The target is the ribosomal silencing factor RsfS from Desulfonatronospira: MTQSRKKSPSPMEQKLHHLAGALHEKKATDLYALDVTVYCSAFEGLILATAQSERHARSLADHLLEVAHGQNWDYLGMEGYQQAGWILLDFNDILVHIFQEEHRSFYNLEGFWNRGLSIALDLPENDHA

The starting design is a 65-residue minibinder: HKTKEERIEMIGVYLYMAGRIRDFAEKLMRDDAKVGYDDPEVRANIALAEIQYDKALAVLDIILQ

In silico complex, binder last:
């Protein structure tokens, strides 16, 4: 297991930080980002986020689609939008997972994928005092 | 408590991930004739896809009860 890897953000990491920032701006909570390339080649990063309602989850998904379109990033698909308990968005090298609070721990997605390397998110905080 | 419709969408998410992962493993073998099912990367991705399929099946079993 590689211990300390310090270098400039890769293009994937830059895209991931942009997506996570967009989610944060729209009030998603419990944001986690993972580099999963150690054991997965199909995609490189995951973002997990919590929404407070079905409407909020759909709004977050809609916003990310708008961001990806404006950045001319690949968008390959989306699942779960209708019921919005768990929405997946596929931006090719990054999958974004938006959960409603009540569903997040039940799906155990964090526990399964947590074997990846955490990517630090440098997000604005409301607690600068 | 999850509804049937919510569980159907959960199945869709698991199947989407499984498909992405399996399709990539198959592409590795298509792109290079020397890469087969014994390749470590192929095996890792197939196993990961199978985990997603198994989770989808578990949800389906709940619906069918």
């Amino acid at each position: 297991m590689t211990q300390s890897r310090k270098k400039s953000p890769s293009p994937m990491e830059q895209k991931l930080h942009h997506l996570a920032g967009a989610l944060h701006e729209k009030k998603a909570t419990d944001l986690y980002a993972l580099d999963v390339t150690v054991y997965c080649s199909a995609f490189e990063g995951l973002i997990l986020a919590t929404a407070q309602s079905e409407r909020h989850a759909r709004s977050l998904a809609d916003h990310l689609l708008e961001v990806a379109h404006g950045q001319n990033w690949d968008y390959l698909g989306m699942e779960g939008y209708q019921q919005a308990g768990w929405i997946l968005l596929d931006f090719n090298d990054i999958l974004v997972h938006i959960f409603q609070e009540e569903h997040r721990s039940f799906y155990n997605l964090e526990g399964f994928w947590n074997r990846g390397l955490s990517i630090a998110l440098d997000l604005p905080e409301n607690d600068h005092a | 408590h999850k509804t049937k419709e919510e569980r159907i969408e959960m199945i869709g998410v698991y199947l989407y991930m499984a498909g992405r992962i399996r399709d990539f493993a198959e592409k590795l073998m298509r792109d290079d004739a020397k890469v087969g099912y014994d390749d470590p990367e192929v095996r890792a991705n197939i196993a990961l896809a199978e985990i997603q399929y198994d989770k989808a099946l578990a949800v389906l079993d709940i619906i069918l009860q």

The binder's first helix lies across target strands carrying E79, W86, L88 and D90, and reaches the loops around Q83 and A42. Its second helix meets the target near S41 and F112. All structures and binding effects here are computed, not measured in a laboratory.

## Variant 1: N45Y

Binder N45, on the second helix, grazes target C40, S41 and A42. Does N45Y hurt or help binding?

Result: It hurts, by prediction. No reliable bound arrangement emerges, perhaps because tyrosine is too bulky beside this loop.

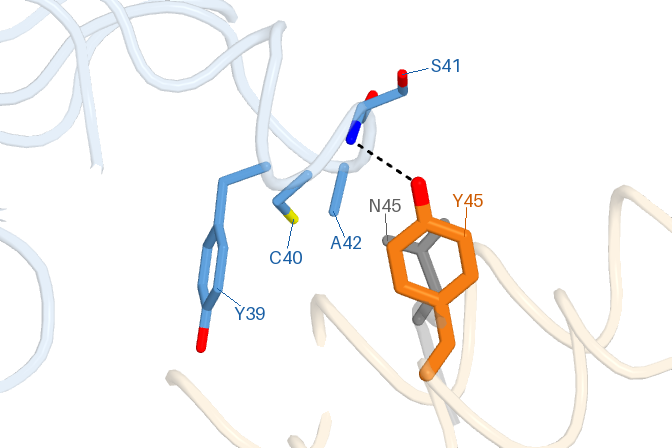
N45Y beside target C40, S41 and A42, with the old side chain gray, the new one orange and target residues blue. Dashes in these pictures mark polar contacts in a single prediction; the description keeps to bonds found in a majority of the models.

## Variant 2: V13I, F24Q, Q52F

Binder V13 rests on target E79, W86 and L88, F24 covers S41 and A42, and Q52 skims F112 and W113. With V13I, F24Q and Q52F, does binding go down?

Result: No, predicted binding holds steady. I13 and Q24 keep the same partners, and F52 settles against F112 and W113 without a net gain. The starting design remains the current lead.

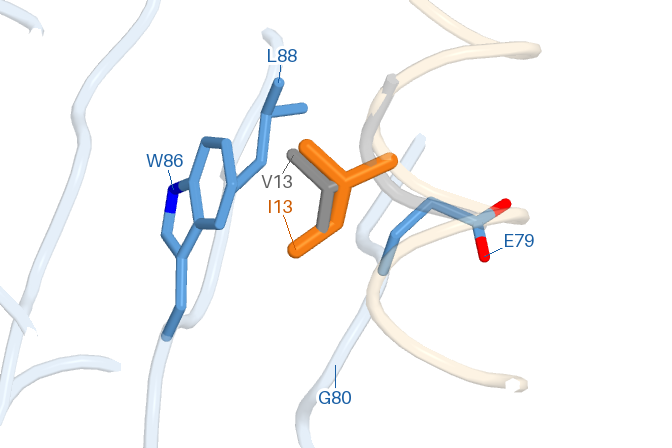
V13I with target E79, W86 and L88.

## Variant 3: E9N, G12K, Y16D

Binder E9 hydrogen-bonds to target Q83's backbone, G12 brushes E79, and Y16 lies across the strands, hydrogen-bonding to D90. Do E9N, G12K and Y16D make the binder less effective?

Result: Yes, far less effective in the prediction, with no convincing complex. Losing those hydrogen bonds could explain it, though no single substitution can be blamed.

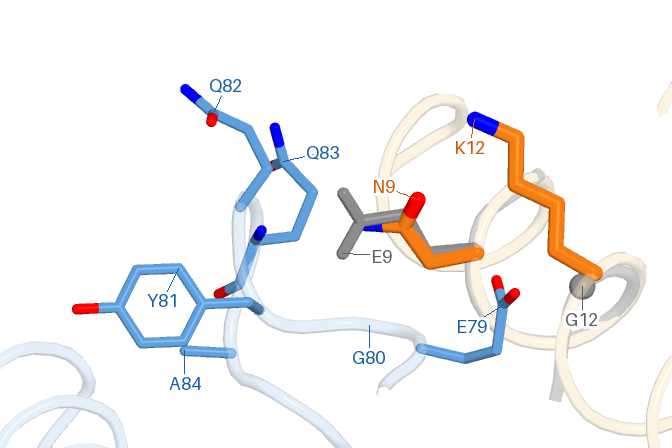
E9N and G12K, overlaid on the earlier pose, near target E79 and Q83.

## Variant 4: V13L

Binder V13 sits midway along the first helix, against target E79, W86 and L88. Would V13L outcompete the current lead?

Result: No, it is predicted to lose. Leucine keeps those neighbors, but binder K2, E5 and E9 lose touch with target H103, Q83 and Q82, respectively. Its differently branched shape may lever the helix's start away.

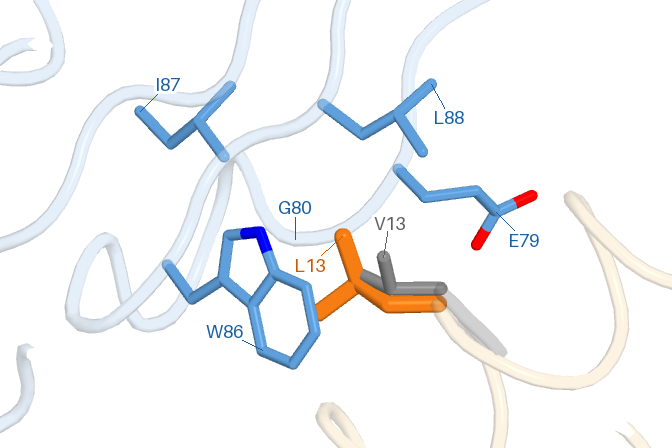
V13L with target E79, W86 and L88.

## Variant 5: E9K

Binder E9 nestles against target G80, Q82 and Q83, bonding to Q83's backbone. Briefly: E9K and binding?

Result: It severely impairs predicted binding, leaving no dependable pose. A carboxylate can accept a backbone hydrogen bond and lysine's side chain cannot, which is a likely cause.

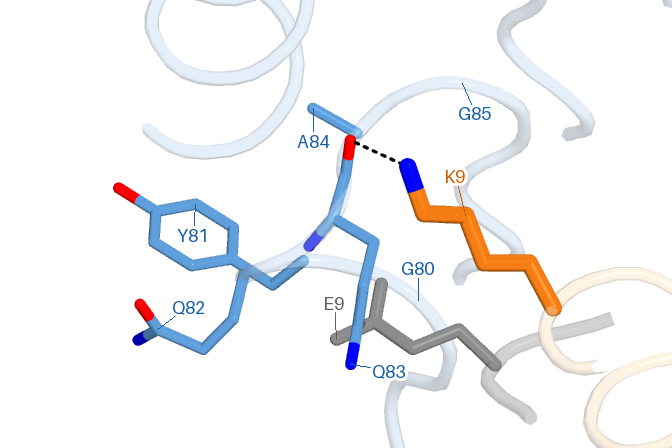
E9K with target G80, Q82 and Q83.

## Variant 6: K2L

Binder K2, in the opening loop, leans on target H103. Suppose K2L were present: would this be a poorer binder?

Result: No, a far better one by prediction, and it becomes the current lead. L2 still touches H103. Elsewhere, binder N45 gains a hydrogen bond to target S41, and binder K55 a salt bridge to E110. An uncharged side chain may suit H103's surroundings better.

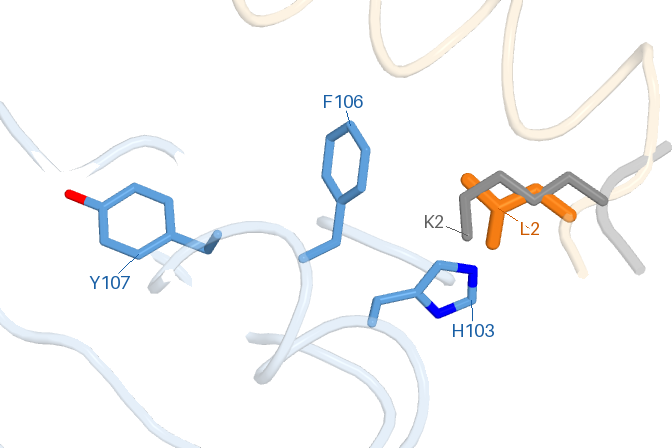
K2L with target H103, F106 and Y107.

## Variant 7: E9I, Y14F, I21E

Binder E9 bonds to target Q83, Y14 touches W86 and bonds to E110, and I21 contacts A42, F43 and W113. Do E9I, Y14F and I21E hurt or help?

Result: They hurt predicted binding badly. Both hydrogen bonds vanish, although F14 adds contact with target F112, and E21 hardly reaches A42 and F43. Lost bonds and a charge facing a greasy patch may both contribute.

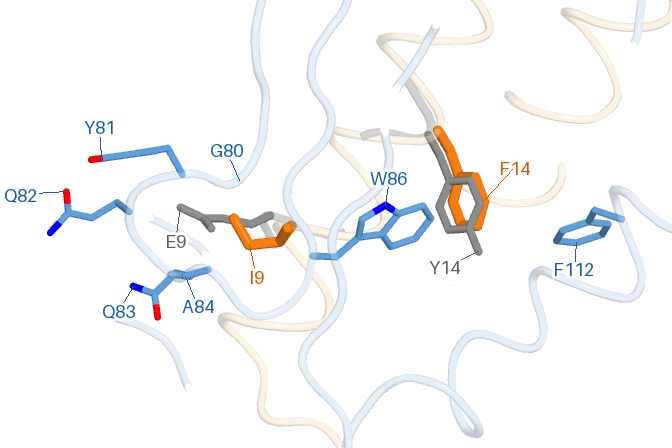
E9I and Y14F with target Q83, W86 and F112.

## Variant 8: E5L

Binder E5, early in the first helix, touches target Q83. If we introduce E5L, does binding go down?

Result: No, it holds steady in the model, and the lead is unchanged. Leucine also touches Q83, suggesting that this contact needs no charge.

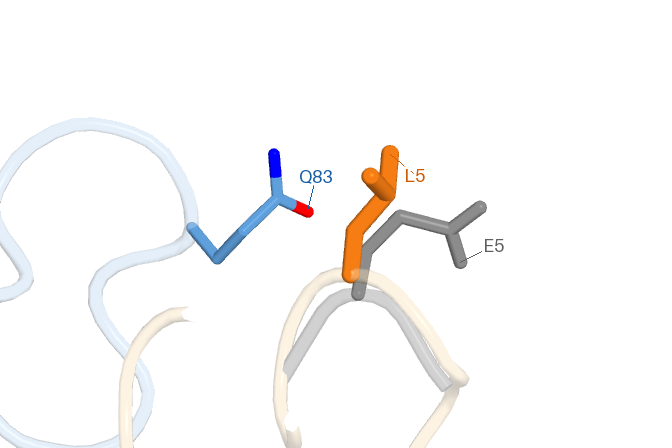
E5L with target Q83.

## Variant 9: L2E, E6G, V13E

Binder L2 meets target H103, E6 touches Q83 near the like-charged E54, and V13 contacts E79, W86 and L88. Do L2E, E6G and V13E make the binder less effective?

Result: Yes, far less by prediction, with no trustworthy pose. E13 would put an acid beside target E79 and two hydrophobic residues, and glycine may loosen the helix, but the three effects cannot be separated.

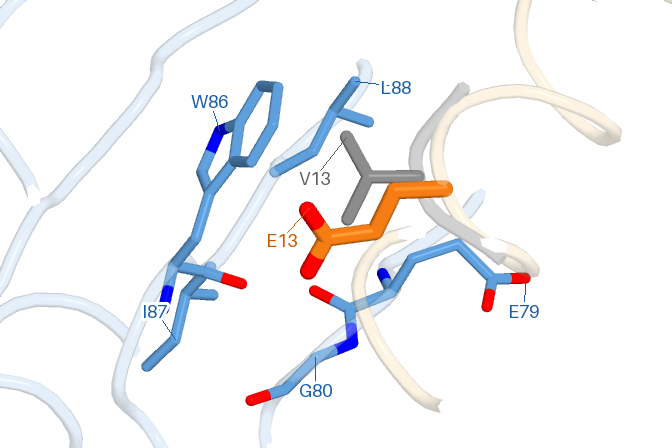
V13E, overlaid on the earlier pose, near target E79, W86 and L88.

## Variant 10: Y16Q, I21V, L48V

Binder Y16 bonds to target D90, I21 contacts A42, F43 and W113, and L48 meets C40, F112 and W113. Would a variant with Y16Q, I21V and L48V outcompete the current lead?

Result: No, it is expected to lose heavily, and no clear binding mode appears. All three side chains shrink, plausibly leaving gaps across the interface.

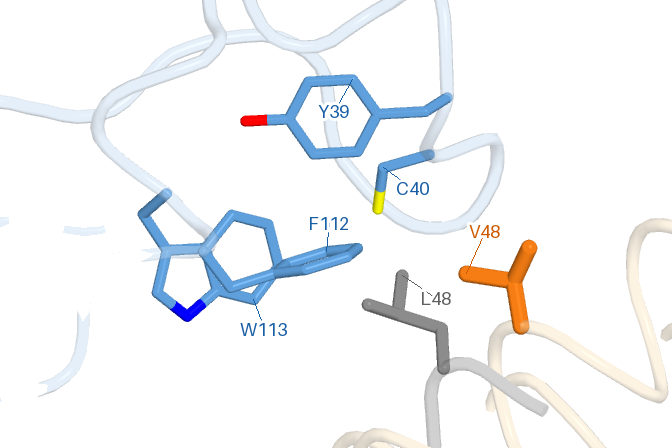
L48V, overlaid on the earlier pose, near target C40, F112 and W113.

## Variant 11: F24K

Binder F24, late in the first helix, lies against target S41 and A42. Briefly: F24K and binding?

Result: Essentially no predicted effect, so the lead stays. Lysine reaches the same two residues, which suggests that a ring is unnecessary here.

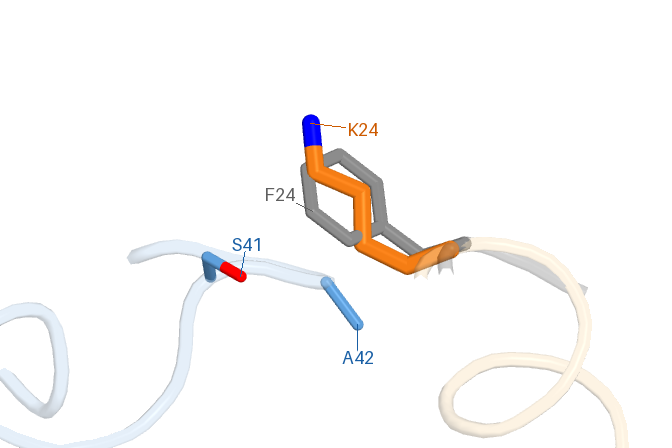
F24K with target S41 and A42.

## Variant 12: Y16N

Binder Y16 spans target G77, E79, L88 and D90, hydrogen-bonding to the last. Would Y16N make this a poorer binder?

Result: Yes, a much poorer one by prediction, with no settled pose. Asparagine is probably too small to cover the strands and reach D90.

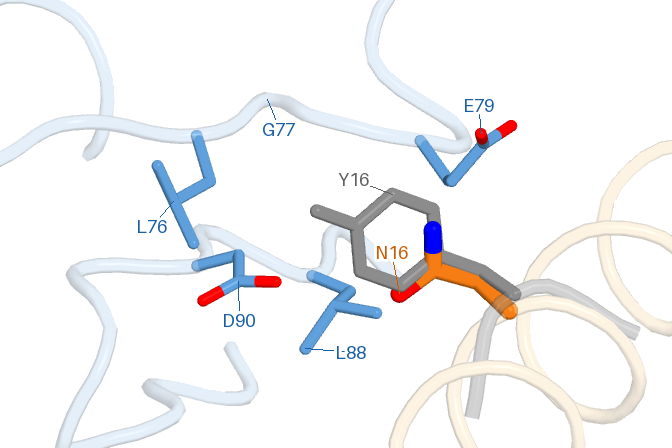
Y16N with target G77, E79, L88 and D90.

## Variant 13: I21F, F24K, K55P

Binder I21 contacts target A42, F43 and W113, F24 covers S41 and A42, and K55 pairs with E110. Do I21F, F24K and K55P hurt or help?

Result: Neither, by prediction, and the lead stays. F21 touches target C40, A42, F43 and F112, K24 keeps its position's partners, and P55 loses the salt bridge. Proline may also strain the second helix, so gains and losses could be cancelling.

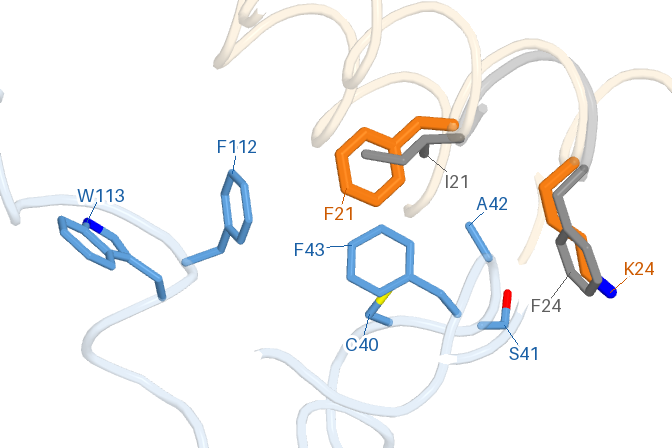
I21F and F24K with target C40, S41, A42, F43 and F112.

## Variant 14: R20M

Binder R20 forms a salt bridge with target D90 and hydrogen-bonds to the backbones of A42 and N92. With R20M, does binding go down?

Result: Yes, predicted binding drops sharply, and the pose becomes uncertain. The likely reason is that methionine offers neither arginine's charge nor its hydrogen-bond donors.

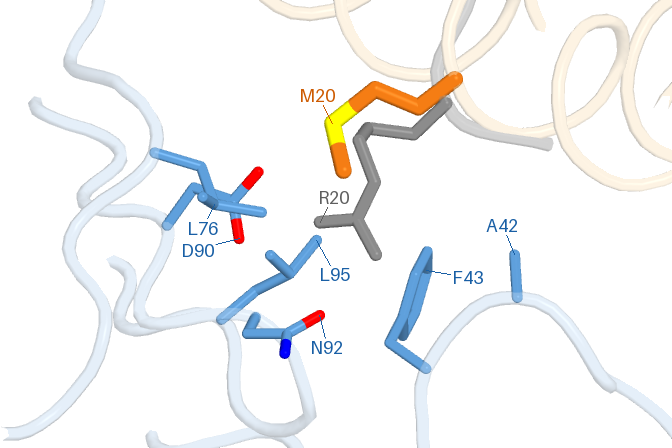
R20M, overlaid on the earlier pose, near target A42, D90 and N92.

## Variant 15: Y16K

Binder Y16 lies over target G77 and L88, touching the acidic E79 and D90. Does Y16K render the binder less effective?

Result: Yes, far less effective in the model. Lysine forms a salt bridge with D90 and bonds to target L76's backbone, but the G77 contact goes, and binder M17 loses L88. Charge pairing apparently cannot replace a flat ring here.

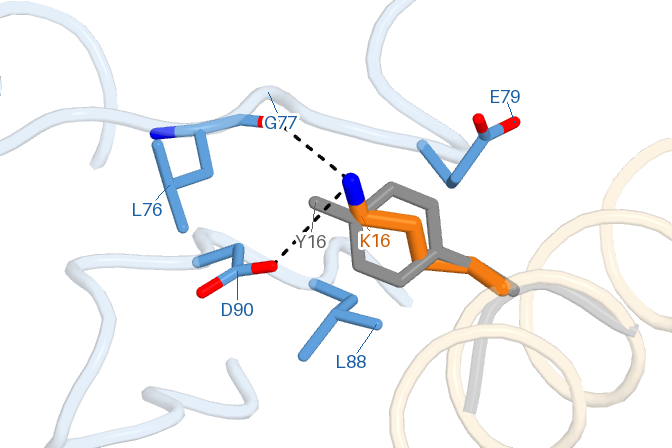
Y16K with target L76, E79, L88 and D90.

## Variant 16: M17I, I21F, F24K

Binder M17 contacts target W86, L88, L95 and H97, I21 meets A42, F43 and W113, and F24 covers S41 and A42. Would M17I, I21F and F24K together outcompete the current lead?

Result: Yes, the prediction says they would, and all three join L2 in the new lead. I17 only grazes L88 and H97, F21 spreads over target C40, A42, F43 and F112, and K24 stays on S41 and A42. Variant 13 shared I21F and F24K, so the difference lies in adding M17I, avoiding K55P, or both. The contacts do not settle which.

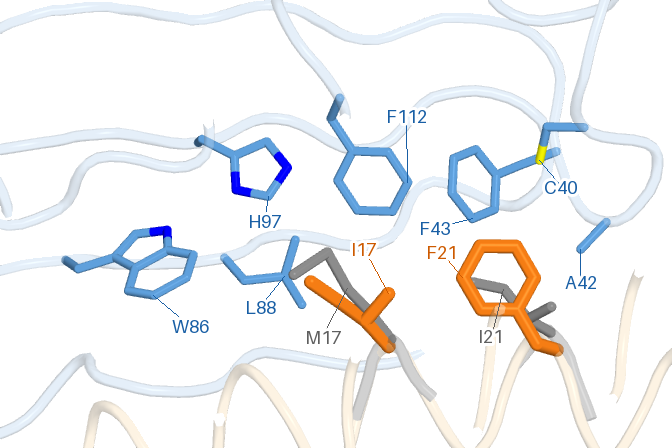
I21F and M17I with target F43, W86, L88, H97 and F112.

## Variant 17: L2S, E5L, Y16H

Binder L2 now touches target H103, F106 and Y107, E5 meets Q83, and Y16 covers the strands and bonds to D90. Briefly: what do L2S, E5L and Y16H do to binding?

Result: Little or nothing, by prediction, so the lead stays. H16 preserves tyrosine's contacts and hydrogen bond, probably because it too is a polar ring, and L5 still meets Q83. S2 leaves leucine's patch, hinting that K2L owed more to removing lysine than to adding leucine.

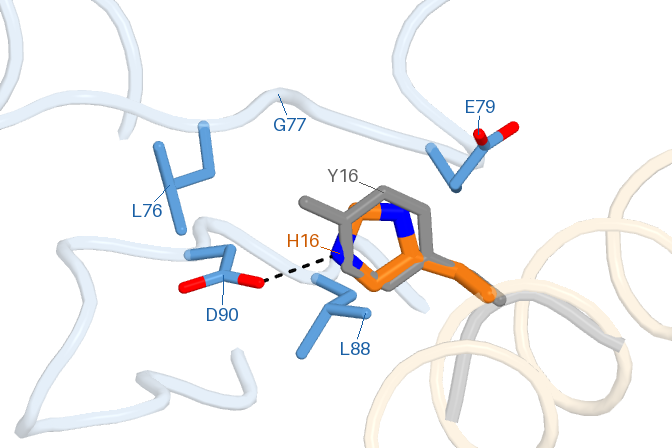
Y16H with target G77, E79, L88 and D90.

## What this target wants

The best design is variant 16, which carries K2L, M17I, I21F and F24K and is predicted to bind far better than the start: HLTKEERIEMIGVYLYIAGRFRDKAEKLMRDDAKVGYDDPEVRANIALAEIQYDKALAVLDIILQ

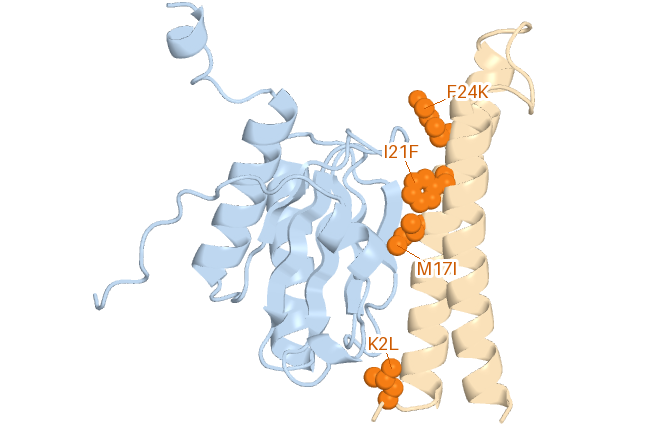
The final complex, with the target pale blue, the binder pale orange and side chains that differ from the start as orange spheres.

The predictions favor three anchors on the binder's first helix: a glutamate at 9 to bond with target Q83's backbone, a hydrogen-bonding ring at 16 to cover the strands and reach D90, and an arginine at 20 to engage D90 and nearby backbone. Between them, position 13 suits a compact, beta-branched hydrophobic residue, either valine or apparently isoleucine.

They also favor an uncharged residue at binder position 2 and a hydrophobic one at 21, facing target A42 and F43, although F21 and I17 are supported only in combination. Binder positions 5 and 24 tolerate both charged and nonpolar side chains.

The substitutions to avoid, by these predictions, are lysine at 9, leucine at 13, a side chain without a ring at 16, methionine at 20 and a bulky tyrosine at 45.